The target was a DUF4365 domain-containing protein from Bacillales.

Target sequence: MQFVTTPGVERLGSRDWNLIITIVTRLYQDNEYFLSFEAKTGNTVVTDGNENHLCTIDKLIFPPYVKVWAIYGDDGNSKYYTFLLPEEY

Starting nanobody, numbered sequentially along the chain: QVQLVESGGGLVQAGGSLRLSCAASGFRNPVWRMEWYRQAPGKEREGQTINEGYGHGTRYADSVKGRFTISRDNAKNTVYLQMNSLKPEDTAVYYCNVRVPPKGSYKFRYWGQGTQVTVSA

Here is the predicted structure of the unmutated complex.
């Protein structure tokens, strides 16, 4: 499994990628292919593409002014999640 | 290879209905975004609807809102455009466009060949 970022996500600065990748890897095992990360009251809420709650992380993993998506892809050579801003889709 | 095939176009009288289909094949992605575009003679191609996949929202251009409905069947990798209350100004070639998640800064965007819709007065 590869984990890739877009220019928009890279511009957000340093992130706790070990934690983020652990969360995404666990959700991949549950067949969660669309993940939305959004800050709420000092926490990070993770939902699927249908606004269903998947988990809550008791820290801010992305800045509170941004929504970050992690979306599963397969280009035939690799399986990956892309971390992107919604406008980068 | 990725292929998009539009179907369901034709000639219809004003006030009538048509249902377009866009069948997608040859890609592995469970999450994909689909848009319907149209191009009238002598005009640029214009986006009409967006479906983000996995229920992340559907948007419509103001000129078609309330008359057009996008839906999808993920098991068949097929998206539908139900067009009701058709007007002569809806006459155009209708194209589907598919996006899958980018890999870094590289964007994946695929076009179908189009299907003609003609609405007579």
């Amino acid at each position: 499994m590869q984990f890739v970022t877009t220019p928009g996500v890279e511009r957000l600065g340093s992130r706790d990628w070990n934690l983020i990748i652990t969360i995404v890897t666990r959700l991949y095992q549950d067949n969660e292919y669309f993940l939305s990360f959004e800050a709420k009251t000092g926490n990070t809420v993770v939902t699927d593409g249908n606004e269903n709650h998947l988990c809550t992380i008791d820290k801010l993993i992305f800045p509170p002014y941004v929504k970050v998506w992690a979306i599963y892809g397969d280009d035939g050579n690799s399986k990956y999640y892309t971390f992107l801003l919604p406008e980068e889709y | 290879q990725v292929q998009l095939v539009e179907s369901g176009g034709g000639l219809v009288q004003a006030g009538g209905s048509l249902r377009l289909s866009c069948a997608a094949s040859g890609f592995r992605n469970p999450v994909w975004r689909m848009e319907w575009y149209r191009q009238a003679p002598g005009k640029e191609r214009e986006g009409q609807t967006i479906n983000e996949g996995y229920g992340h929202g559907t948007r419509y251009a103001d000129s078609v809102k309330g008359r057009f409905t996008i839906s999808r069947d993920n098991a068949k990798n097929t998206v539908y455009l139900q067009m009701n209350s058709l007007k002569p100004e809806d006459t155009a070639v209708y194209y589907c466009n598919v996006r899958v998640p980018p890999k870094g800064s590289y964007k994946f965007r695929y076009w179908g060949q189009g299907t003609q819709v003609t609405v007579s007065a």

All structures and binding outcomes described here were computed rather than measured.

Round 1 introduced p.Gly104Asp and p.Ser105Gln into the binder's CDR3 loop, and predicted binding got worse. Gly104 had grazed the target from Val4 to Pro7, and Ser105 had rested against Pro7. Neither replacement held a steady contact, suggesting that larger side chains fitted poorly here. The starting design remained the parent sequence.

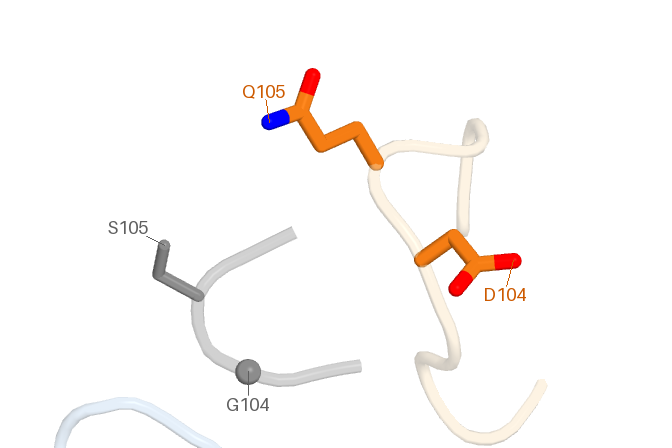
Mutations p.Gly104Asp and p.Ser105Gln are shown with old side chains gray and new ones orange; target residues, blue elsewhere, are too distant to appear. Each close-up shows one of several predicted models, with close polar atoms joined by dashes; the text goes by what most predictions agree on, which may be fewer bonds.

Round 2 paired p.Gly55Phe in CDR2 with p.Pro102Leu in CDR3: modelled binding deteriorated versus the parent sequence. Phe55 reached target Phe34. Leu102 kept the backbone hydrogen bond to target Thr82 but lost proline's packing against Thr82 and Leu84, and the salt bridge from binder Lys103 to target Asp75 disappeared. These losses apparently outweighed the gains.

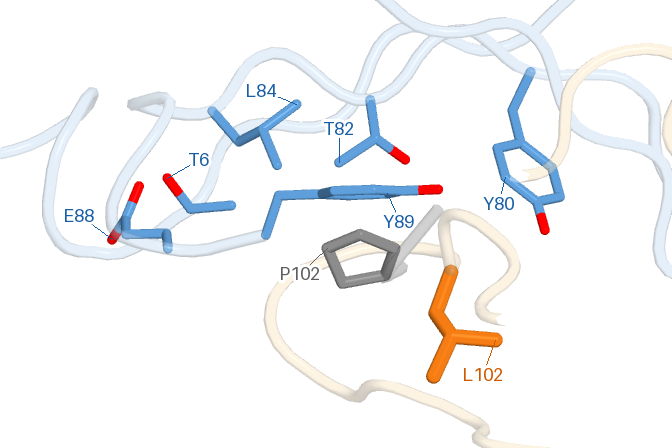
Mutation p.Pro102Leu is shown with target Thr82 and Leu84.

Round 3 turned to p.Pro101Leu and p.Pro102Ile. They greatly hurt predicted binding, and the binder could not be placed reliably. Pro101 had lain against target Ile71 and Tyr89, and Pro102 against Thr82 and Leu84. Because proline restricts the backbone, the pair may also have shaped CDR3.

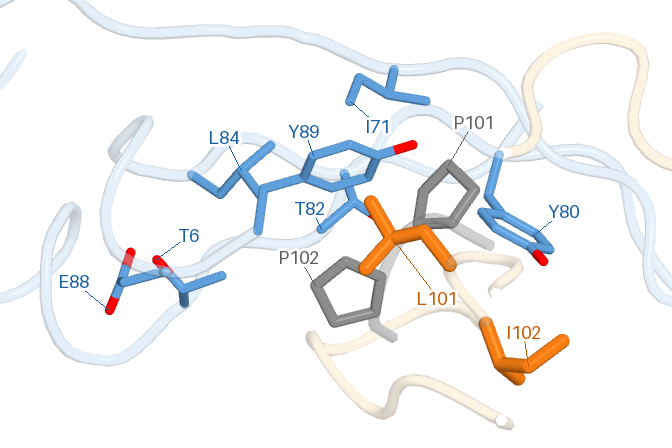
Mutations p.Pro101Leu and p.Pro102Ile appear with target Ile71, Thr82, Leu84 and Tyr89.

Against the parent sequence, p.Val100Met and p.Pro101Leu in round 4 were predicted to make a much poorer binder. No dependable pose emerged. Val100 had only brushed target Tyr89, so losing the better-packed Pro101 seemed the likelier cause.

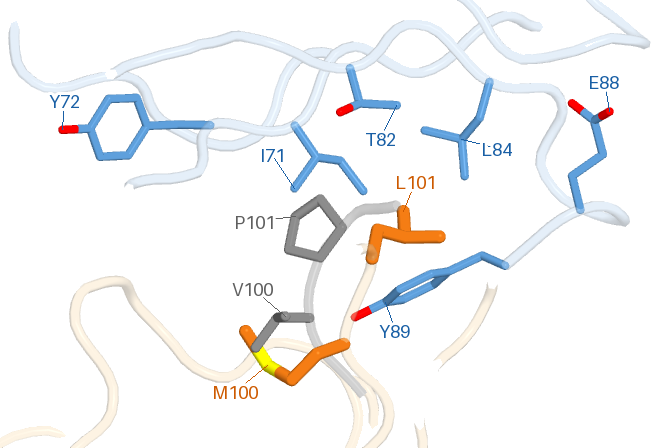
Mutations p.Val100Met and p.Pro101Leu appear with target Ile71 and Tyr89.

When it came to p.Gly55Arg and p.Phe108Tyr in round 5, predicted binding got better. Gly55 had scarcely reached the target, whereas Arg55 lay against its Phe34, Gly49 and Trp69. Arginine's long chain and flat guanidinium group suit aromatic surfaces. Tyr108, in CDR3, made no lasting contact, so Arg55 was the more plausible contributor, though it was not tested alone. Both mutations entered the parent sequence.

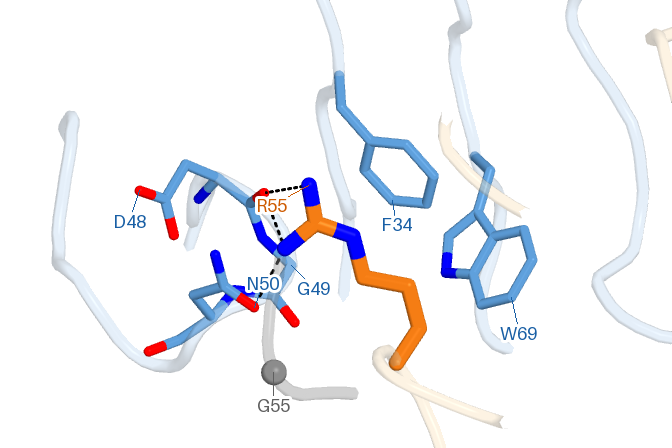
Mutation p.Gly55Arg is shown with target Phe34, Gly49 and Trp69.

Round 6 combined p.Asn29Ile in CDR1 with p.Tyr54Leu in CDR2: computed binding deteriorated sharply. Asn29 had packed against target Tyr72 and Gly73 and hydrogen-bonded to the Asp74 backbone. Nonpolar Ile29 kept none of this, and its neighbours Arg28 and Pro30 also lost packing. Position 54 was peripheral before and after.

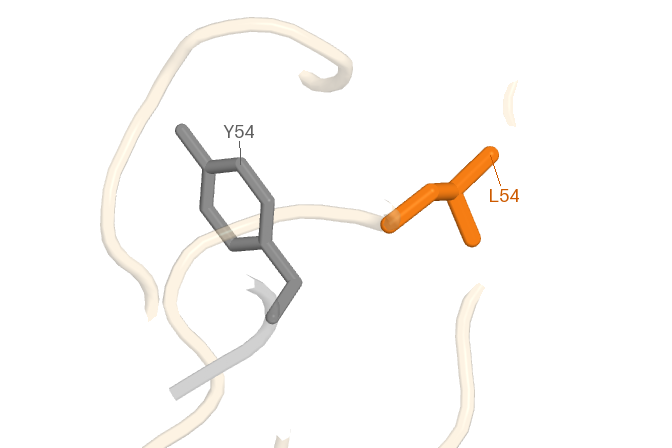
Mutation p.Tyr54Leu is shown with no target residue near enough to draw.

Round 7 brought p.Arg28Gln and p.Arg55Ile. They hurt predicted binding severely. Arg28 had rested on target Asp74 and Gly76, but Gln28 only skimmed Asp74. Ile55 lost the target's Phe34 and Trp69 and hardly met Gly49. Both replacements probably lacked arginine's reach.

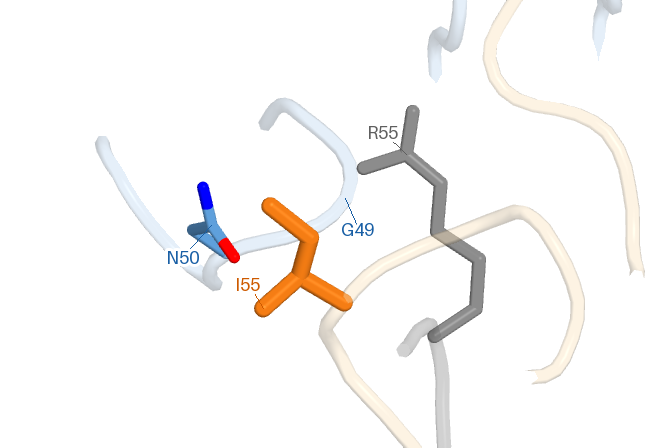
Mutation p.Arg55Ile is shown with target Gly49 and Asn50.

In round 8, p.Arg28Thr and p.Asn29Tyr were predicted to leave a poorer binder than the parent sequence. Tyr29 spread over target Tyr33, Tyr72, Gly73 and Asp74 without asparagine's hydrogen bond, while the short Thr28 gave up arginine's packing. The broader aromatic contact apparently did not compensate.

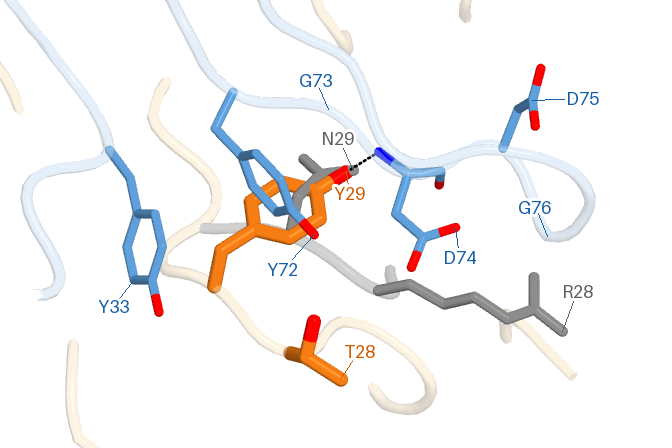
Mutations p.Arg28Thr and p.Asn29Tyr appear with target Tyr33, Tyr72, Asp74 and Gly76.

With p.Asn29Tyr and p.Pro101Val in round 9, modelled binding got worse. Tyr29 again lacked the hydrogen bond to target Asp74. Val101 preserved packing against target Ile71 and Tyr89, so any cost there may have come from a freer backbone.

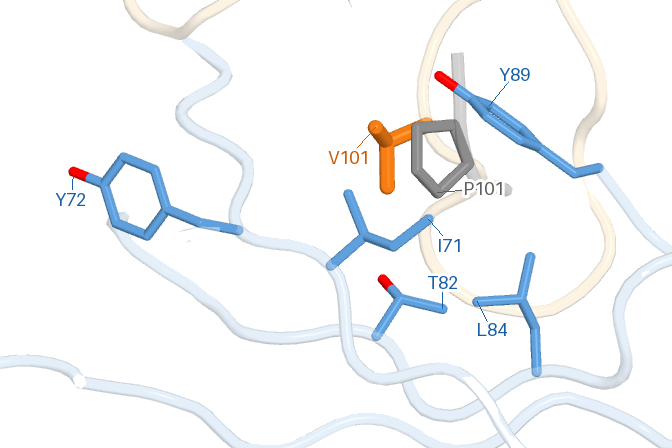
Mutation p.Pro101Val is shown with target Ile71 and Tyr89.

Round 10 joined p.Pro101Val with p.Tyr106Phe: predicted binding fell far below that of the parent sequence. Val101 held target Ile71 but lost Tyr89, and CDR3 position 106 had no stable contact in either form. Binder Arg55 even gained a salt bridge to target Asp48. The contacts did not explain so large a decline.

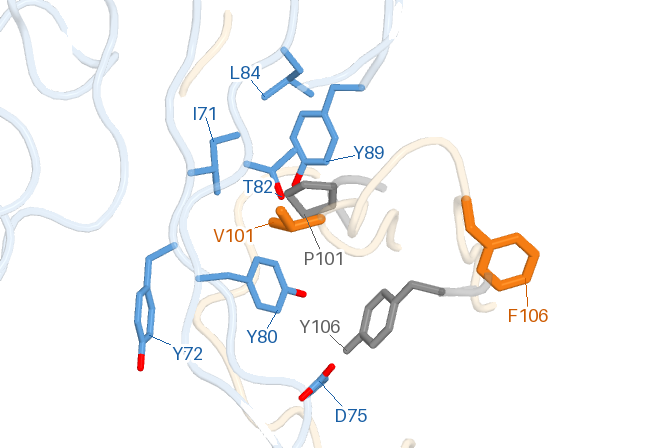
Mutations p.Pro101Val and p.Tyr106Phe appear with target Ile71, Tyr80 and Tyr89.

Round 11 concerned p.Pro102Gln and p.Tyr108Asn. They greatly hurt computed binding, leaving no trustworthy pose. Pro102 had hydrogen-bonded through its backbone to target Thr82 and packed against Leu84, whereas Tyr108 had lacked a steady partner. Flexible, polar glutamine was probably a poor substitute for the compact ring.

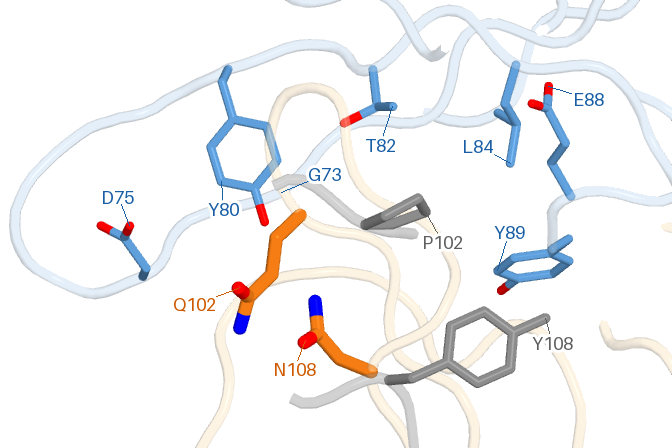
Mutations p.Pro102Gln and p.Tyr108Asn are overlaid on the earlier pose with target Tyr80, Thr82 and Leu84.

Against the parent sequence, p.Pro102Thr and p.Tyr108Asn in round 12 were predicted to give a far poorer binder. Its placement was again uncertain. A smaller residue at position 102 thus brought no rescue, although the shared Asn108 could have contributed in both rounds.

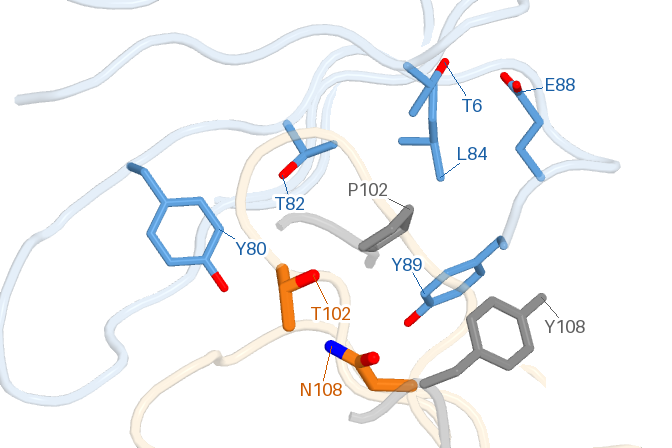
Mutations p.Pro102Thr and p.Tyr108Asn are overlaid on the earlier pose with target Thr82, Leu84 and Tyr89.

As for p.Pro102Ser and p.Tyr106Glu in round 13, predicted binding got much worse. The pose was unresolved even with Tyr108 retained, strengthening the inference that Pro102 mattered beside target Thr82 and Leu84. An effect of the new negative charge could not be excluded.

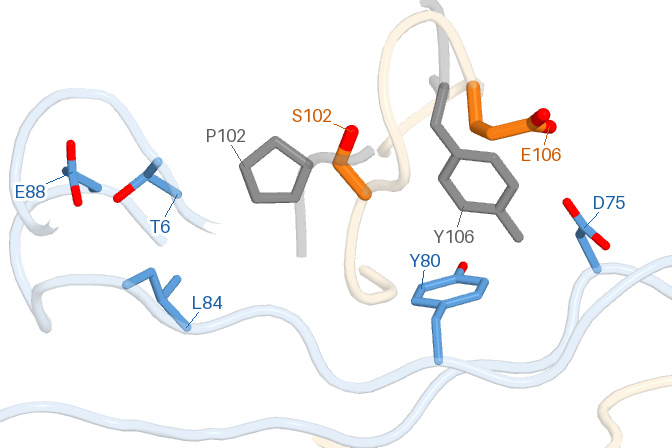
Mutations p.Pro102Ser and p.Tyr106Glu appear with target Asp75, Tyr80 and Leu84.

Round 14 paired p.Asn29His with p.Tyr108Thr: modelled binding improved over the parent sequence. The compact, polar ring of His29 kept the packing against target Tyr72 and Gly73, but the Asp74 hydrogen bond was lost, so that bond was evidently dispensable. Position 108 still made no steady contact. These contacts did not account for the gain, and neither mutation could be credited alone. Both were carried forward.

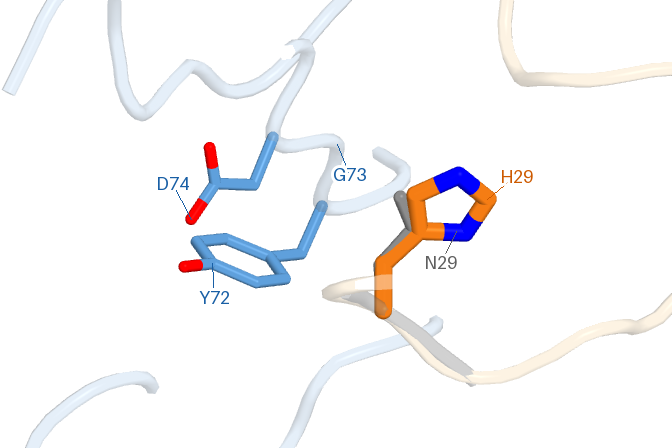
Mutation p.Asn29His is shown with target Tyr72, Gly73 and Asp74.

Round 15 turned to p.Arg28Gln and p.Gly104His. They hurt predicted binding severely. Gln28 again only brushed target Asp74. His104 lost glycine's light contacts with the target's Val4 to Pro7 stretch, and binder Ser105 left Pro7. As in round 1, there may have been little room for a side chain at position 104.

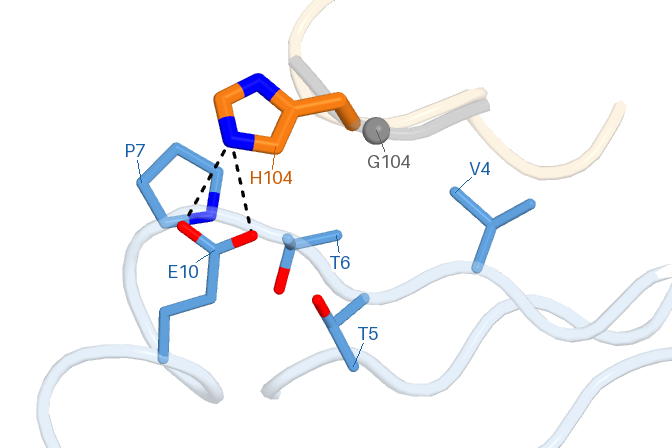
Mutation p.Gly104His is shown with target Val4, Thr5, Thr6 and Pro7.

In round 16, p.His29Tyr and p.Pro102Ser were predicted to leave a much poorer binder, with no reliable pose. His29 had met target Tyr72 and Gly73, and Pro102 had met Thr82, Leu84 and Tyr89. Earlier Tyr29 variants had kept a defined pose, which cast more suspicion on Ser102.

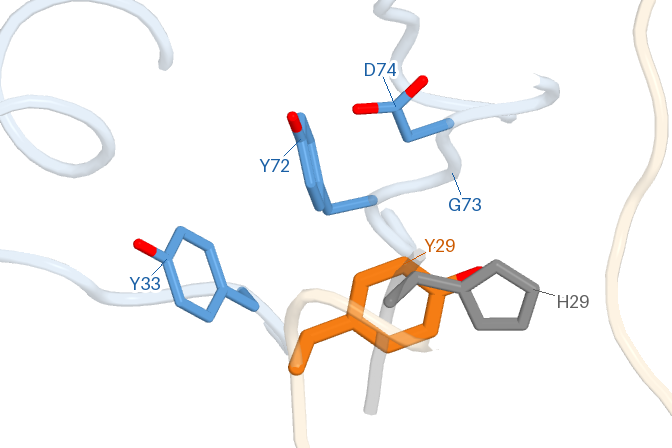
Mutation p.His29Tyr is shown with target Tyr33, Tyr72, Gly73 and Asp74.

When it came to p.His29Met and p.Pro30Leu in round 17, computed binding got worse. Met29 let go of target Tyr72 and Gly73, while Leu30 kept Tyr33 and picked up Tyr72. Binder Arg28 gained a salt bridge to target Asp74, but binder Trp32 lost target Tyr33 and Phe34. CDR1 seemed to have rearranged at a net cost.

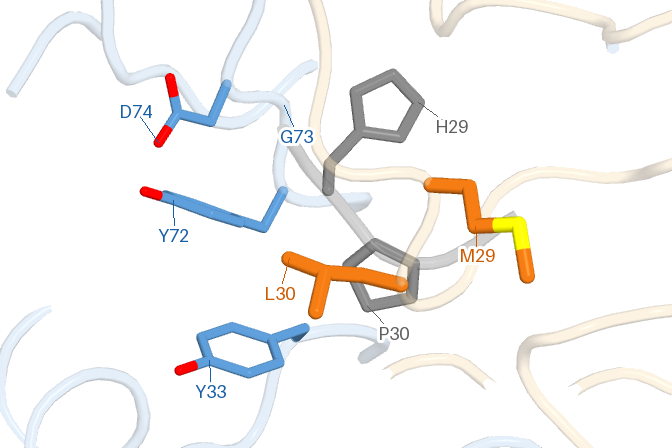
Mutations p.His29Met and p.Pro30Leu appear with target Tyr33, Tyr72 and Asp74.

Round 18 combined p.Arg28Lys with p.Pro102Ala: predicted binding deteriorated steeply. Lys28, also long and positive, preserved the contacts with target Asp74 and Gly76. Ala102 lost the hydrogen bond to target Thr82 and the packing against Leu84 and Tyr89, and binder Arg55 lost contacts too. Removing the proline was the likelier cause.

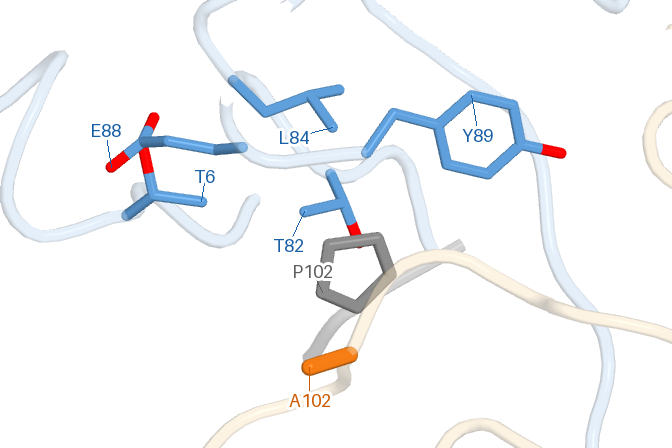
Mutation p.Pro102Ala is shown with target Thr82, Leu84 and Tyr89.

Round 19 brought p.Arg28Glu and p.Pro101Glu. They greatly hurt modelled binding, and no credible pose was found. In the parent's orientation, Glu28 would have faced the target's acidic Asp74 and Glu101 its hydrophobic Ile71, both plausibly unfavorable settings for a negative charge.

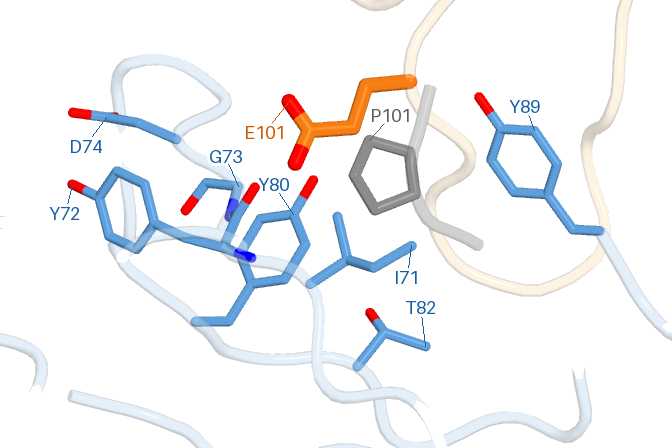
Mutation p.Pro101Glu is shown with target Ile71, Tyr80 and Tyr89.

The best design came from round 14 and was predicted to bind far better than the start, with a confidently modelled interface. Relative to the starting nanobody, it carried p.Asn29His, p.Gly55Arg and p.Phe108Thr.

Final sequence: QVQLVESGGGLVQAGGSLRLSCAASGFRHPVWRMEWYRQAPGKEREGQTINEGYRHGTRYADSVKGRFTISRDNAKNTVYLQMNSLKPEDTAVYYCNVRVPPKGSYKTRYWGQGTQVTVSA

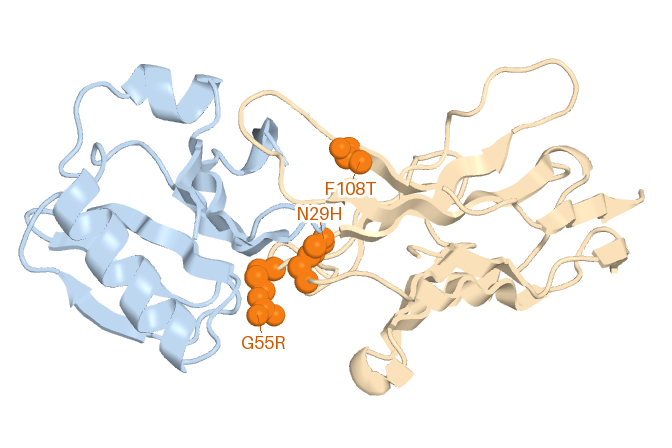
The final complex is shown with the target pale blue, the binder pale orange and side chains differing from the start as orange spheres.

Because mutations always came in pairs, preferences at single positions remained inferences. In CDR3, the predictions favored rigid prolines at positions 101 and 102, packed against target Ile71, Leu84 and Tyr89, with a backbone hydrogen bond to Thr82. They also favored small residues at 104 and 105 near target Pro7. Binder Lys103, never mutated, supplied a salt bridge to target Asp75, while position 108 needed no aromatic ring.

In the other loops, the predictions favored a long, positive side chain at 28 beside target Asp74, histidine at 29 against target Tyr72 and Gly73, and arginine at 55 reaching target Phe34 and the Asp48 to Asn50 loop. The binder's unchanged Pro30, Trp32, Arg33, His56 and Arg99 completed the packing on the target's aromatic residues. The changes to avoid, by these predictions, were replacing either CDR3 proline, enlarging Gly104, putting shorter or acidic residues at 28, and placing isoleucine, methionine or tyrosine at 29 or a purely hydrophobic side chain at 55.